The target was spermidine synthase.

Target sequence: MTRIEVNIPEGISGNYMIRHYTRETESRYWKMYLEMKNEIHDNHTVLIKDGCRMPIMQDSEAEYNEHQWLWDNATGDVLIGGLGIGMIHQALIDNPNVTSVTVVELEQDVVDLVWDHCAKDDSFTLVVADFETWSPPEGSSFDTVWGDTWLVDNSLTMKDYRTLITNKYSEYTTNIGFWGHS

Starting minibinder sequence: KIPKYDLDNLTESQMKEIASATDKEMDKYGEDFRKILEKIAEKFNIPSVDLAFEYVMKAAFNLGLL

The two are predicted to dock like this:
Amino acid sequence: MTRIEVNIPEGISGNYMIRHYTRETESRYWKMYLEMKNEIHDNHTVLIKDGCRMPIMQDSEAEYNEHQWLWDNATGDVLIGGLGIGMIHQALIDNPNVTSVTVVELEQDVVDLVWDHCAKDDSFTLVVADFETWSPPEGSSFDTVWGDTWLVDNSLTMKDYRTLITNKYSEYTTNIGFWGHS
Amino acid sequence: KIPKYDLDNLTESQMKEIASATDKEMDKYGEDFRKILEKIAEKFNIPSVDLAFEYVMKAAFNLGLL
Repeated sequence: MTRIEVNIPEGISGNYMIRHYTRETESRYWKMYLEMKNEIHDNHTVLIKDGCRMPIMQDSEAEYNEHQWLWDNATGDVLIGGLGIGMIHQALIDNPNVTSVTVVELEQDVVDLVWDHCAKDDSFTLVVADFETWSPPEGSSFDTVWGDTWLVDNSLTMKDYRTLITNKYSEYTTNIGFWGHS
Repeated sequence: KIPKYDLDNLTESQMKEIASATDKEMDKYGEDFRKILEKIAEKFNIPSVDLAFEYVMKAAFNLGLL
């Protein structure tokens, strides 16, 4: 599987937006983006935050490939930092190695746009919290942790972010991965 | 090679300069995006096409051109 296409309707909530882009109707800059990413698909669902230098996430083949560690390593009780556009929901709902999925999303606006449209069942849980600072409930157990919250505004390099998350969740598991895997 | 501008600290004026240059190259070369990015890399002393792409996308997104 080289792409997971999501079905999230267009909308705006706060500084966040879901848009549907098509190659033929969008700007020359969007065409450049798709070509430089070697994206062969013409239609994308895109999550946008005001002020970011690129779309936060889109349901492209490139975005699917940036999750490859998660696809290969997800097992048991999975903790996910970042809701995005719900691509992970579609990937994991039918994965026989996955027992449960807990998704931690900082931004209620993203939840309002995305959560109700995600593939999910009763094994999926949403927590509106800061993945970097929240305390999982006493007795929590995680077999896999995935960090995709480097859009935390600012001063952390990707390396420092990964170190912070690894240190925080090491008490639960050593099976920790990140978007774009190192 | 040191880029003319710092990608992580681009000002609005610098982003407009990058976008203007990119528009001019696109007017000249159409959708030959790798060629366009080569010209942008040369103009802004950026060491690679892939890094020039990052500059152009940051400018375009922040200026509402996507």

Every structure and every change in binding described here was predicted by computation, and none was measured.

## Round 1: Leu37 and Leu66

The binder received glutamate in place of Leu37, which lay against target Met32 and Met36, and tryptophan in place of Leu66, which touched target Tyr29 and Trp30. The calculation strongly disfavored the pair against the starting baseline. No reliable pose emerged, so the cost of burying a charge between methionines remained only a plausible explanation.

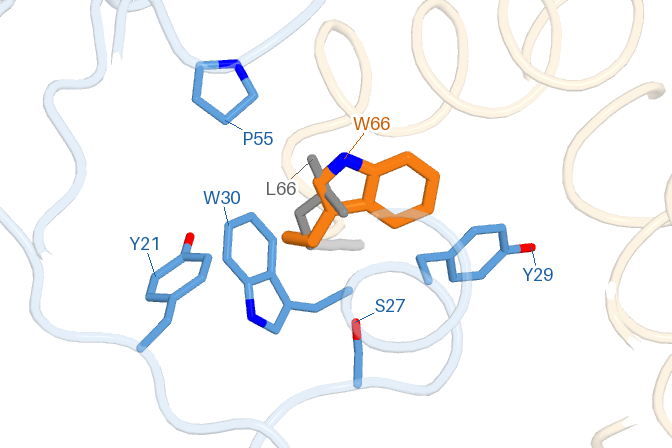
Tryptophan in place of Leu66, overlaid on the earlier pose near target Tyr29 and Trp30 (old side chain gray, new orange, target blue). These views use one predicted model apiece and draw its polar contacts as dashes; the text goes by what most predictions agree on, which may be fewer bonds.

## Round 2: Ala19 and Leu66

Isoleucine went in place of Ala19, whose backbone in the first helix hydrogen-bonded to target Tyr29, and glutamine in place of Leu66, beside target Tyr29 and Trp30. The modelled interaction got stronger, and both mutations entered the baseline. In a shifted pose, Ile19 rested against target Tyr29 and Arg53, while Gln66 made no lasting contact. The added nonpolar surface at position 19 may have helped, though neither mutation was tested alone.

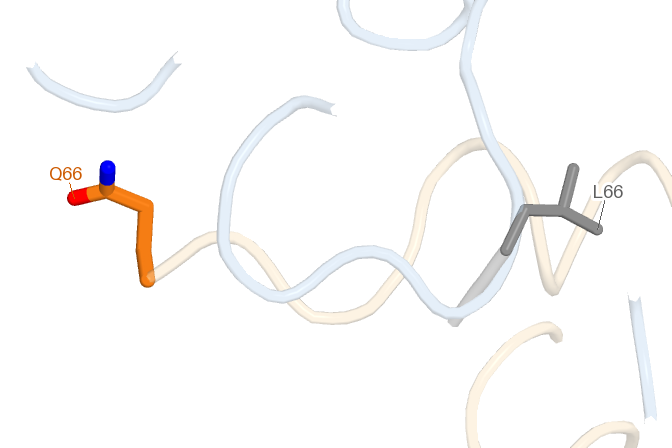
Glutamine in place of Leu66, with the old binder overlaid on the new pose.

## Round 3: Met26 and Phe33

This round put phenylalanine in place of Met26, which contacted target Arg28, Tyr29 and Met32, and tyrosine in place of Phe33, which covered target Lys31, Met32 and Glu35 from the second helix. The result was a predicted loss. Both positions kept their partners and Tyr33 added target Met36, but the pose shifted, suggesting that the extra bulk fitted poorly.

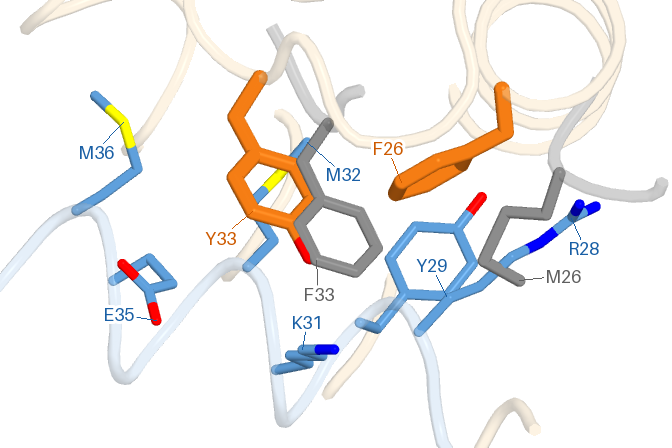
Phenylalanine in place of Met26 and tyrosine in place of Phe33, around target Met32.

## Round 4: Phe33 and Asn62

Asparagine was tried in place of Phe33, over target Lys31, Met32 and Glu35, with aspartate in place of Asn62, a loop residue touching target Val152. The modelled interaction became much weaker. Asn33 still touched target Met32 and hydrogen-bonded to Arg28 and Glu35, but binder Asp27 lost its salt bridge to target Arg28, and Asp62 disengaged. The new hydrogen bonds apparently could not repay those losses.

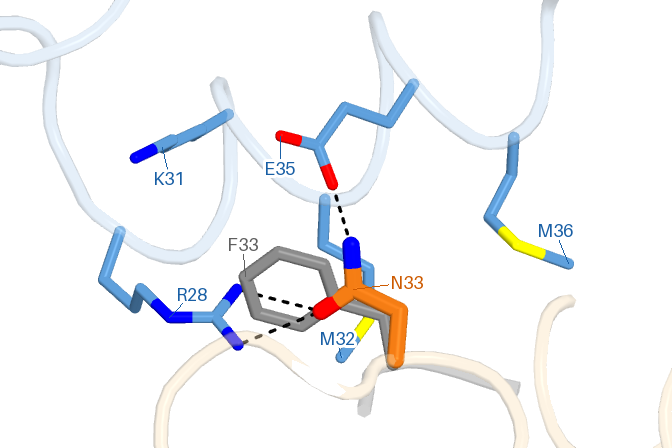
Asparagine in place of Phe33, near target Arg28, Met32 and Glu35.

## Round 5: Leu63 and Leu65

The binder's tail took valine in place of Leu63 and aspartate in place of Leu65, residues that only grazed target Gly51 and Cys52, respectively. Predicted binding was essentially unchanged, and the baseline stayed. Val63 remained peripheral, while Asp65 formed a backbone hydrogen bond with target Gly51 and touched Arg53. Such exposed contacts may have been worth little in competition with water.

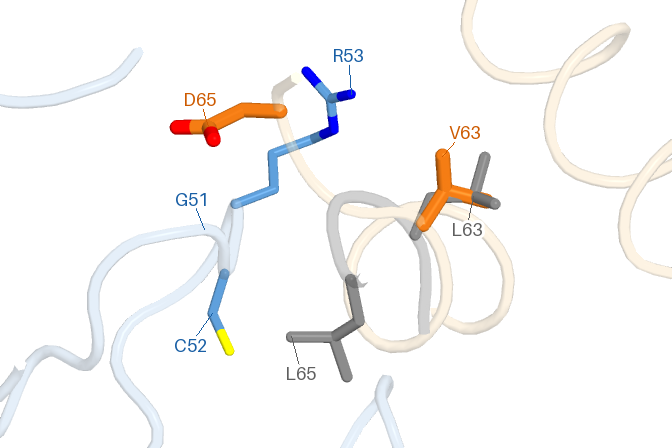
Valine in place of Leu63 and aspartate in place of Leu65, overlaid near target Gly51, Cys52 and Arg53.

## Round 6: Asp23 and Phe53

Glutamine went in place of Asp23, which formed salt bridges with target Arg28 and Arg53 and a hydrogen bond with Tyr29. Threonine went in place of Phe53, seated in the third helix against target Met32, Tyr33, Met36 and Lys37. A large predicted loss followed. Gln23 kept only the hydrogen bond, and Thr53 reached only target Met36. Lost charge pairing and lost nonpolar burial probably both mattered.

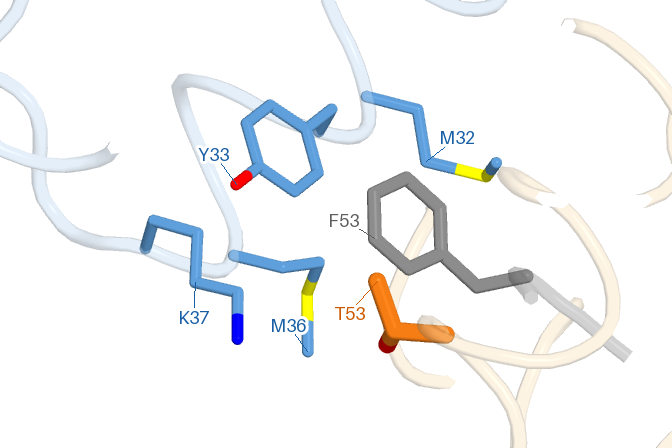
Threonine in place of Phe53, near target Met32, Tyr33, Met36 and Lys37.

## Round 7: Phe33 and Glu54

Aspartate was put in place of both Phe33, which met target Lys31, Met32 and Glu35, and Glu54, which brushed target Lys37. The calculation disfavored this variant. Asp33 retained target Met32 and paired with Arg28, but binder Asp27 lost that arginine, and Asp54 had no stable partner. The design seemingly surrendered an aromatic ring merely to exchange salt bridges.

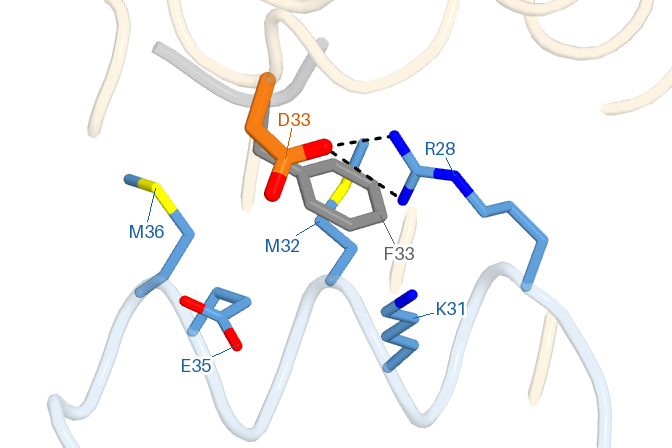
Aspartate in place of Phe33, near target Arg28 and Met32.

## Round 8: Phe33 and Met57

The mutations were leucine in place of Phe33, against target Lys31, Met32 and Glu35, and lysine in place of Met57, against target Met32, Tyr33 and Met54. Modelled binding weakened. Leu33 lost target Lys31. Lys57 formed a salt bridge with target Glu66, but left both methionines and approached the positive target Lys37, so repulsion and reduced packing likely outweighed the bridge.

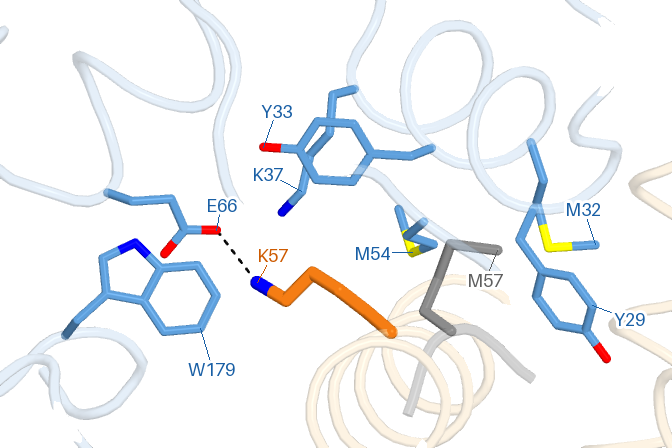
Lysine in place of Met57, near target Tyr33, Lys37 and Glu66.

## Round 9: Asp23 and Leu37

Isoleucine went in place of both Asp23, the polar partner of target Arg28, Tyr29 and Arg53, and Leu37, which touched target Met32 and Met36. The predicted loss was large. Ile23 only skimmed target Tyr29, and Ile37 lost target Met36. A hydrocarbon could not pair with arginines, and branching nearer the backbone may have shortened the reach of position 37.

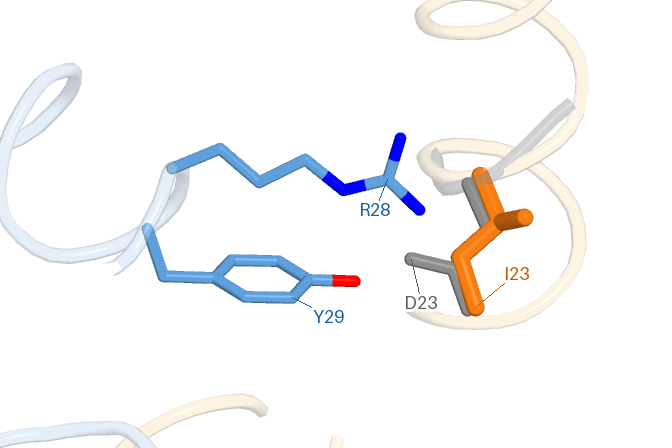
Isoleucine in place of Asp23, overlaid near target Arg28 and Tyr29.

## Round 10: Phe33 and Ala60

Histidine was tried in place of Phe33, beside target Lys31, Met32 and Glu35, with tyrosine in place of Ala60, which touched target Tyr29 and Met54 and hydrogen-bonded to the Arg53 backbone. The calculation showed no clear preference, so the baseline stood. His33 kept the old ring's partners and hydrogen-bonded to target Glu35. In the shifted pose, Tyr60 met target Tyr21, Ser27 and Tyr29. Gains and losses may have cancelled.

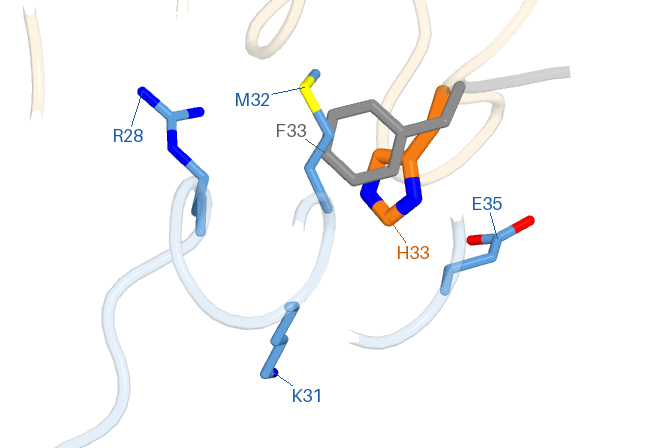
Histidine in place of Phe33, near target Lys31, Met32 and Glu35.

## Round 11: Phe33 and Lys58

This variant carried tyrosine in place of Phe33, over target Lys31, Met32 and Glu35, and glycine in place of Lys58, loosely beside target Trp150 and Val152. The modelled interaction got weaker. Tyr33 again added target Met36 as the pose moved, and Gly58 only grazed target Arg53. The larger side chain at 33, or glycine's tendency to loosen helices, could have been responsible.

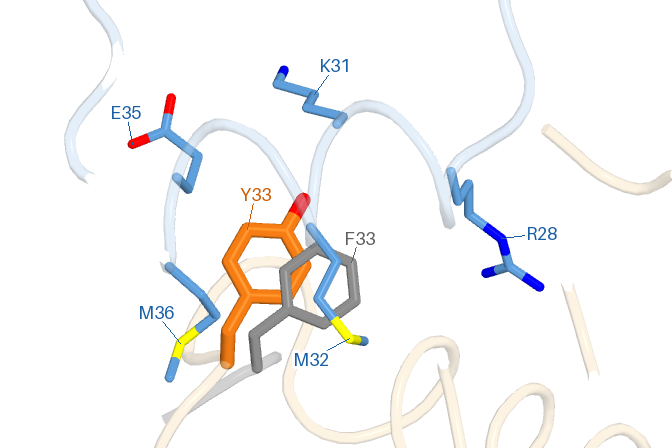
Tyrosine in place of Phe33, near target Met32, Glu35 and Met36.

## Round 12: Thr22 and Val49

Phenylalanine went in place of Thr22, which leaned on target Tyr29, and tyrosine in place of Val49, which scarcely reached target Met36. The pair was disfavored by the calculation. Phe22 contacted target Tyr29 and Met32, and Tyr49 target Met36, but binder Val56 and Arg34 lost their contacts there. The rings seemed to displace existing packing.

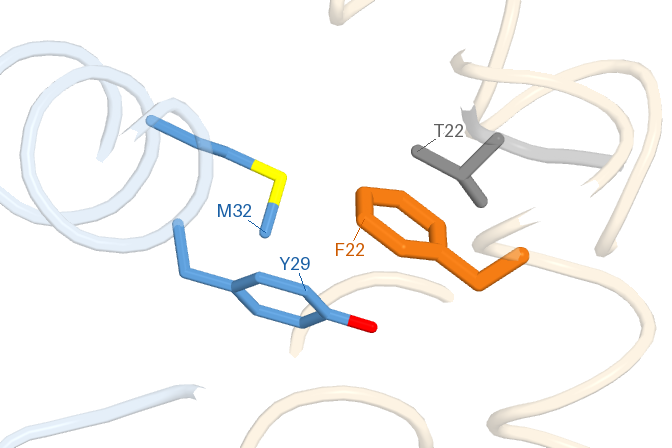
Phenylalanine in place of Thr22, near target Tyr29 and Met32.

## Round 13: Phe33 and Phe53

The binder took tryptophan in place of Phe33, on target Lys31, Met32 and Glu35, and isoleucine in place of Phe53, on target Met32, Tyr33, Met36 and Lys37. Predicted binding fell sharply. Trp33 added target Met36 and a hydrogen bond to Glu35, but Ile53 lost target Met32 and Lys37. The shifted pose also brought binder Glu31 near target Glu35, probably adding repulsion to poorer packing.

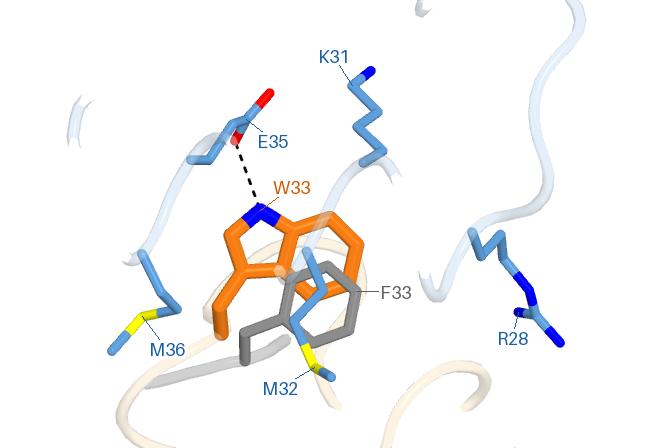
Tryptophan in place of Phe33, near target Met32, Glu35 and Met36.

## Round 14: Asp23 and Asp50

Glutamate was put in place of both Asp23, which engaged target Arg28, Tyr29 and Arg53, and Asp50, at the edge of target Met36. A predicted loss resulted. Glu23 kept target Tyr29 and Arg53 but lost Arg28, while Glu50 found no lasting partner. With charge preserved, side-chain length appeared to matter.

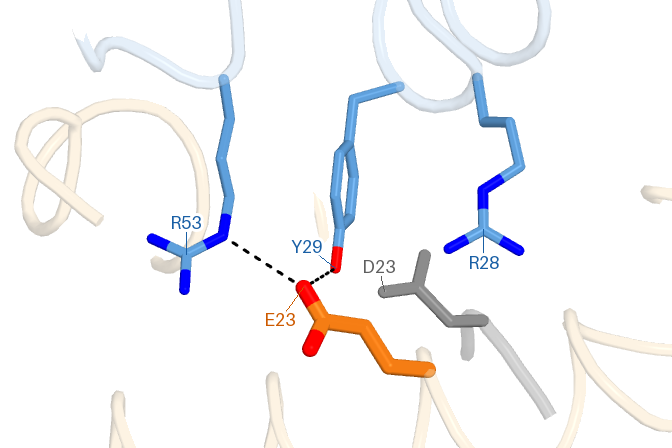
Glutamate in place of Asp23, near target Arg28, Tyr29 and Arg53.

## Round 15: Arg34 and Phe53

Tyrosine went in place of Arg34, which lay along target Met36, and leucine in place of Phe53, amid target Met32, Tyr33, Met36 and Lys37. The modelled interaction weakened. Tyr34 hardly reached target Met36, and Leu53 lost target Lys37, suggesting that hydrophobic character without the matching shape was insufficient.

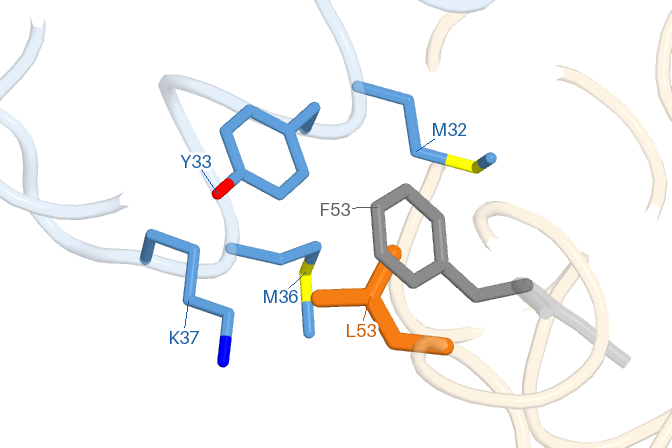
Leucine in place of Phe53, near target Met32, Tyr33, Met36 and Lys37.

## Round 16: Val56 and Asn62

This round put proline in place of Val56, which touched target Tyr29, and methionine in place of Asn62, which touched target Val152. The calculation disfavored the change. Pro56 met target Met32 instead, binder Phe53 lost that methionine, and Met62 made no persistent contact. Proline, lacking a backbone amide hydrogen, may have distorted the third helix.

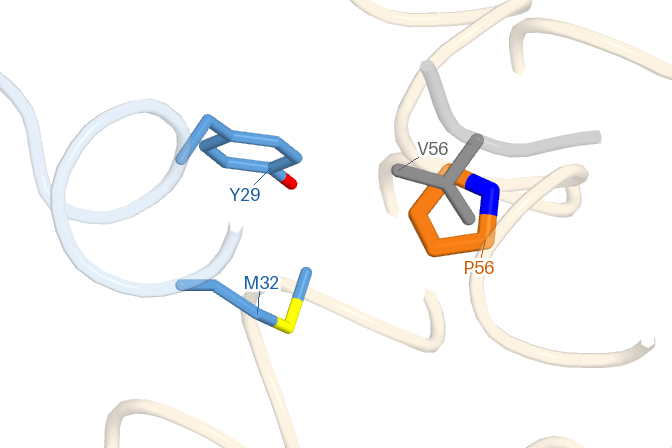
Proline in place of Val56, near target Tyr29 and Met32.

## Round 17: Lys1 and Lys58

Arginine went in place of Lys1, which had no stable target partner, and methionine in place of Lys58, which brushed target Trp150 and Val152. The predicted gain was large, and both mutations joined the baseline. Met58 settled against target Met158, binder Asp8 gained a backbone hydrogen bond with target Lys159, and binder Asn62 reached target Leu151. Since Arg1 stayed unengaged, nonpolar packing at position 58 was the likelier cause, though it was not isolated.

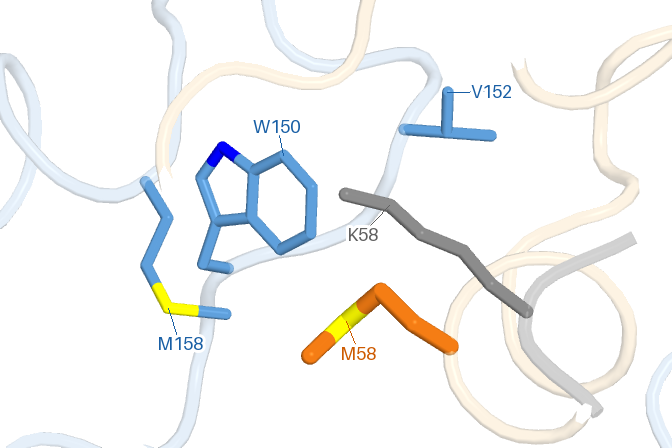
Methionine in place of Lys58, near target Trp150, Val152 and Met158.

## What the predictions favored

The best design came from round 17 and carried Arg1, Ile19, Met58 and Gln66, with far stronger predicted binding than the start.

Final sequence: RIPKYDLDNLTESQMKEIISATDKEMDKYGEDFRKILEKIAEKFNIPSVDLAFEYVMMAAFNLGLQ

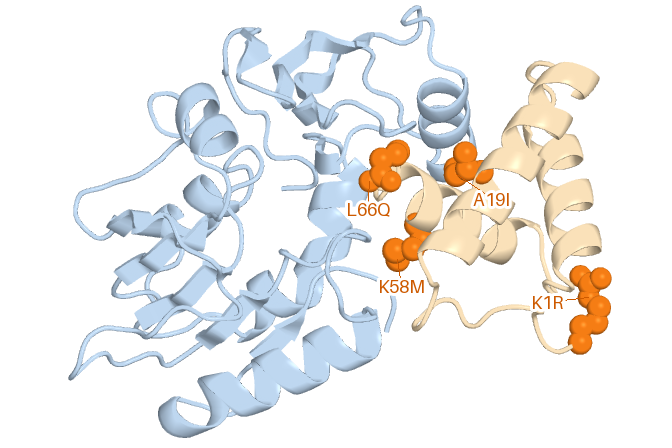
The final complex, with the target pale blue, the binder pale orange and the mutated side chains as orange spheres.

The predictions favored a closely fitted nonpolar face over target Tyr29, Met32, Tyr33 and Met36, built from binder Ile19, Met26, Phe33, Leu37, Phe53, Val56 and Met57. They preferred a short acidic side chain at binder position 23, beside target Tyr29 and Arg53, and methionine at 58, extending the interface to target Met158. Phenylalanine fared best at binder position 53, and at 33 only a histidine-bearing variant matched it.

Because mutations came in pairs, each preference remained an inference. The calculation generally disfavored designs that put charges into the nonpolar face, shrank or enlarged its phenylalanines, crowded it with extra rings, or placed glycine or proline in the third helix.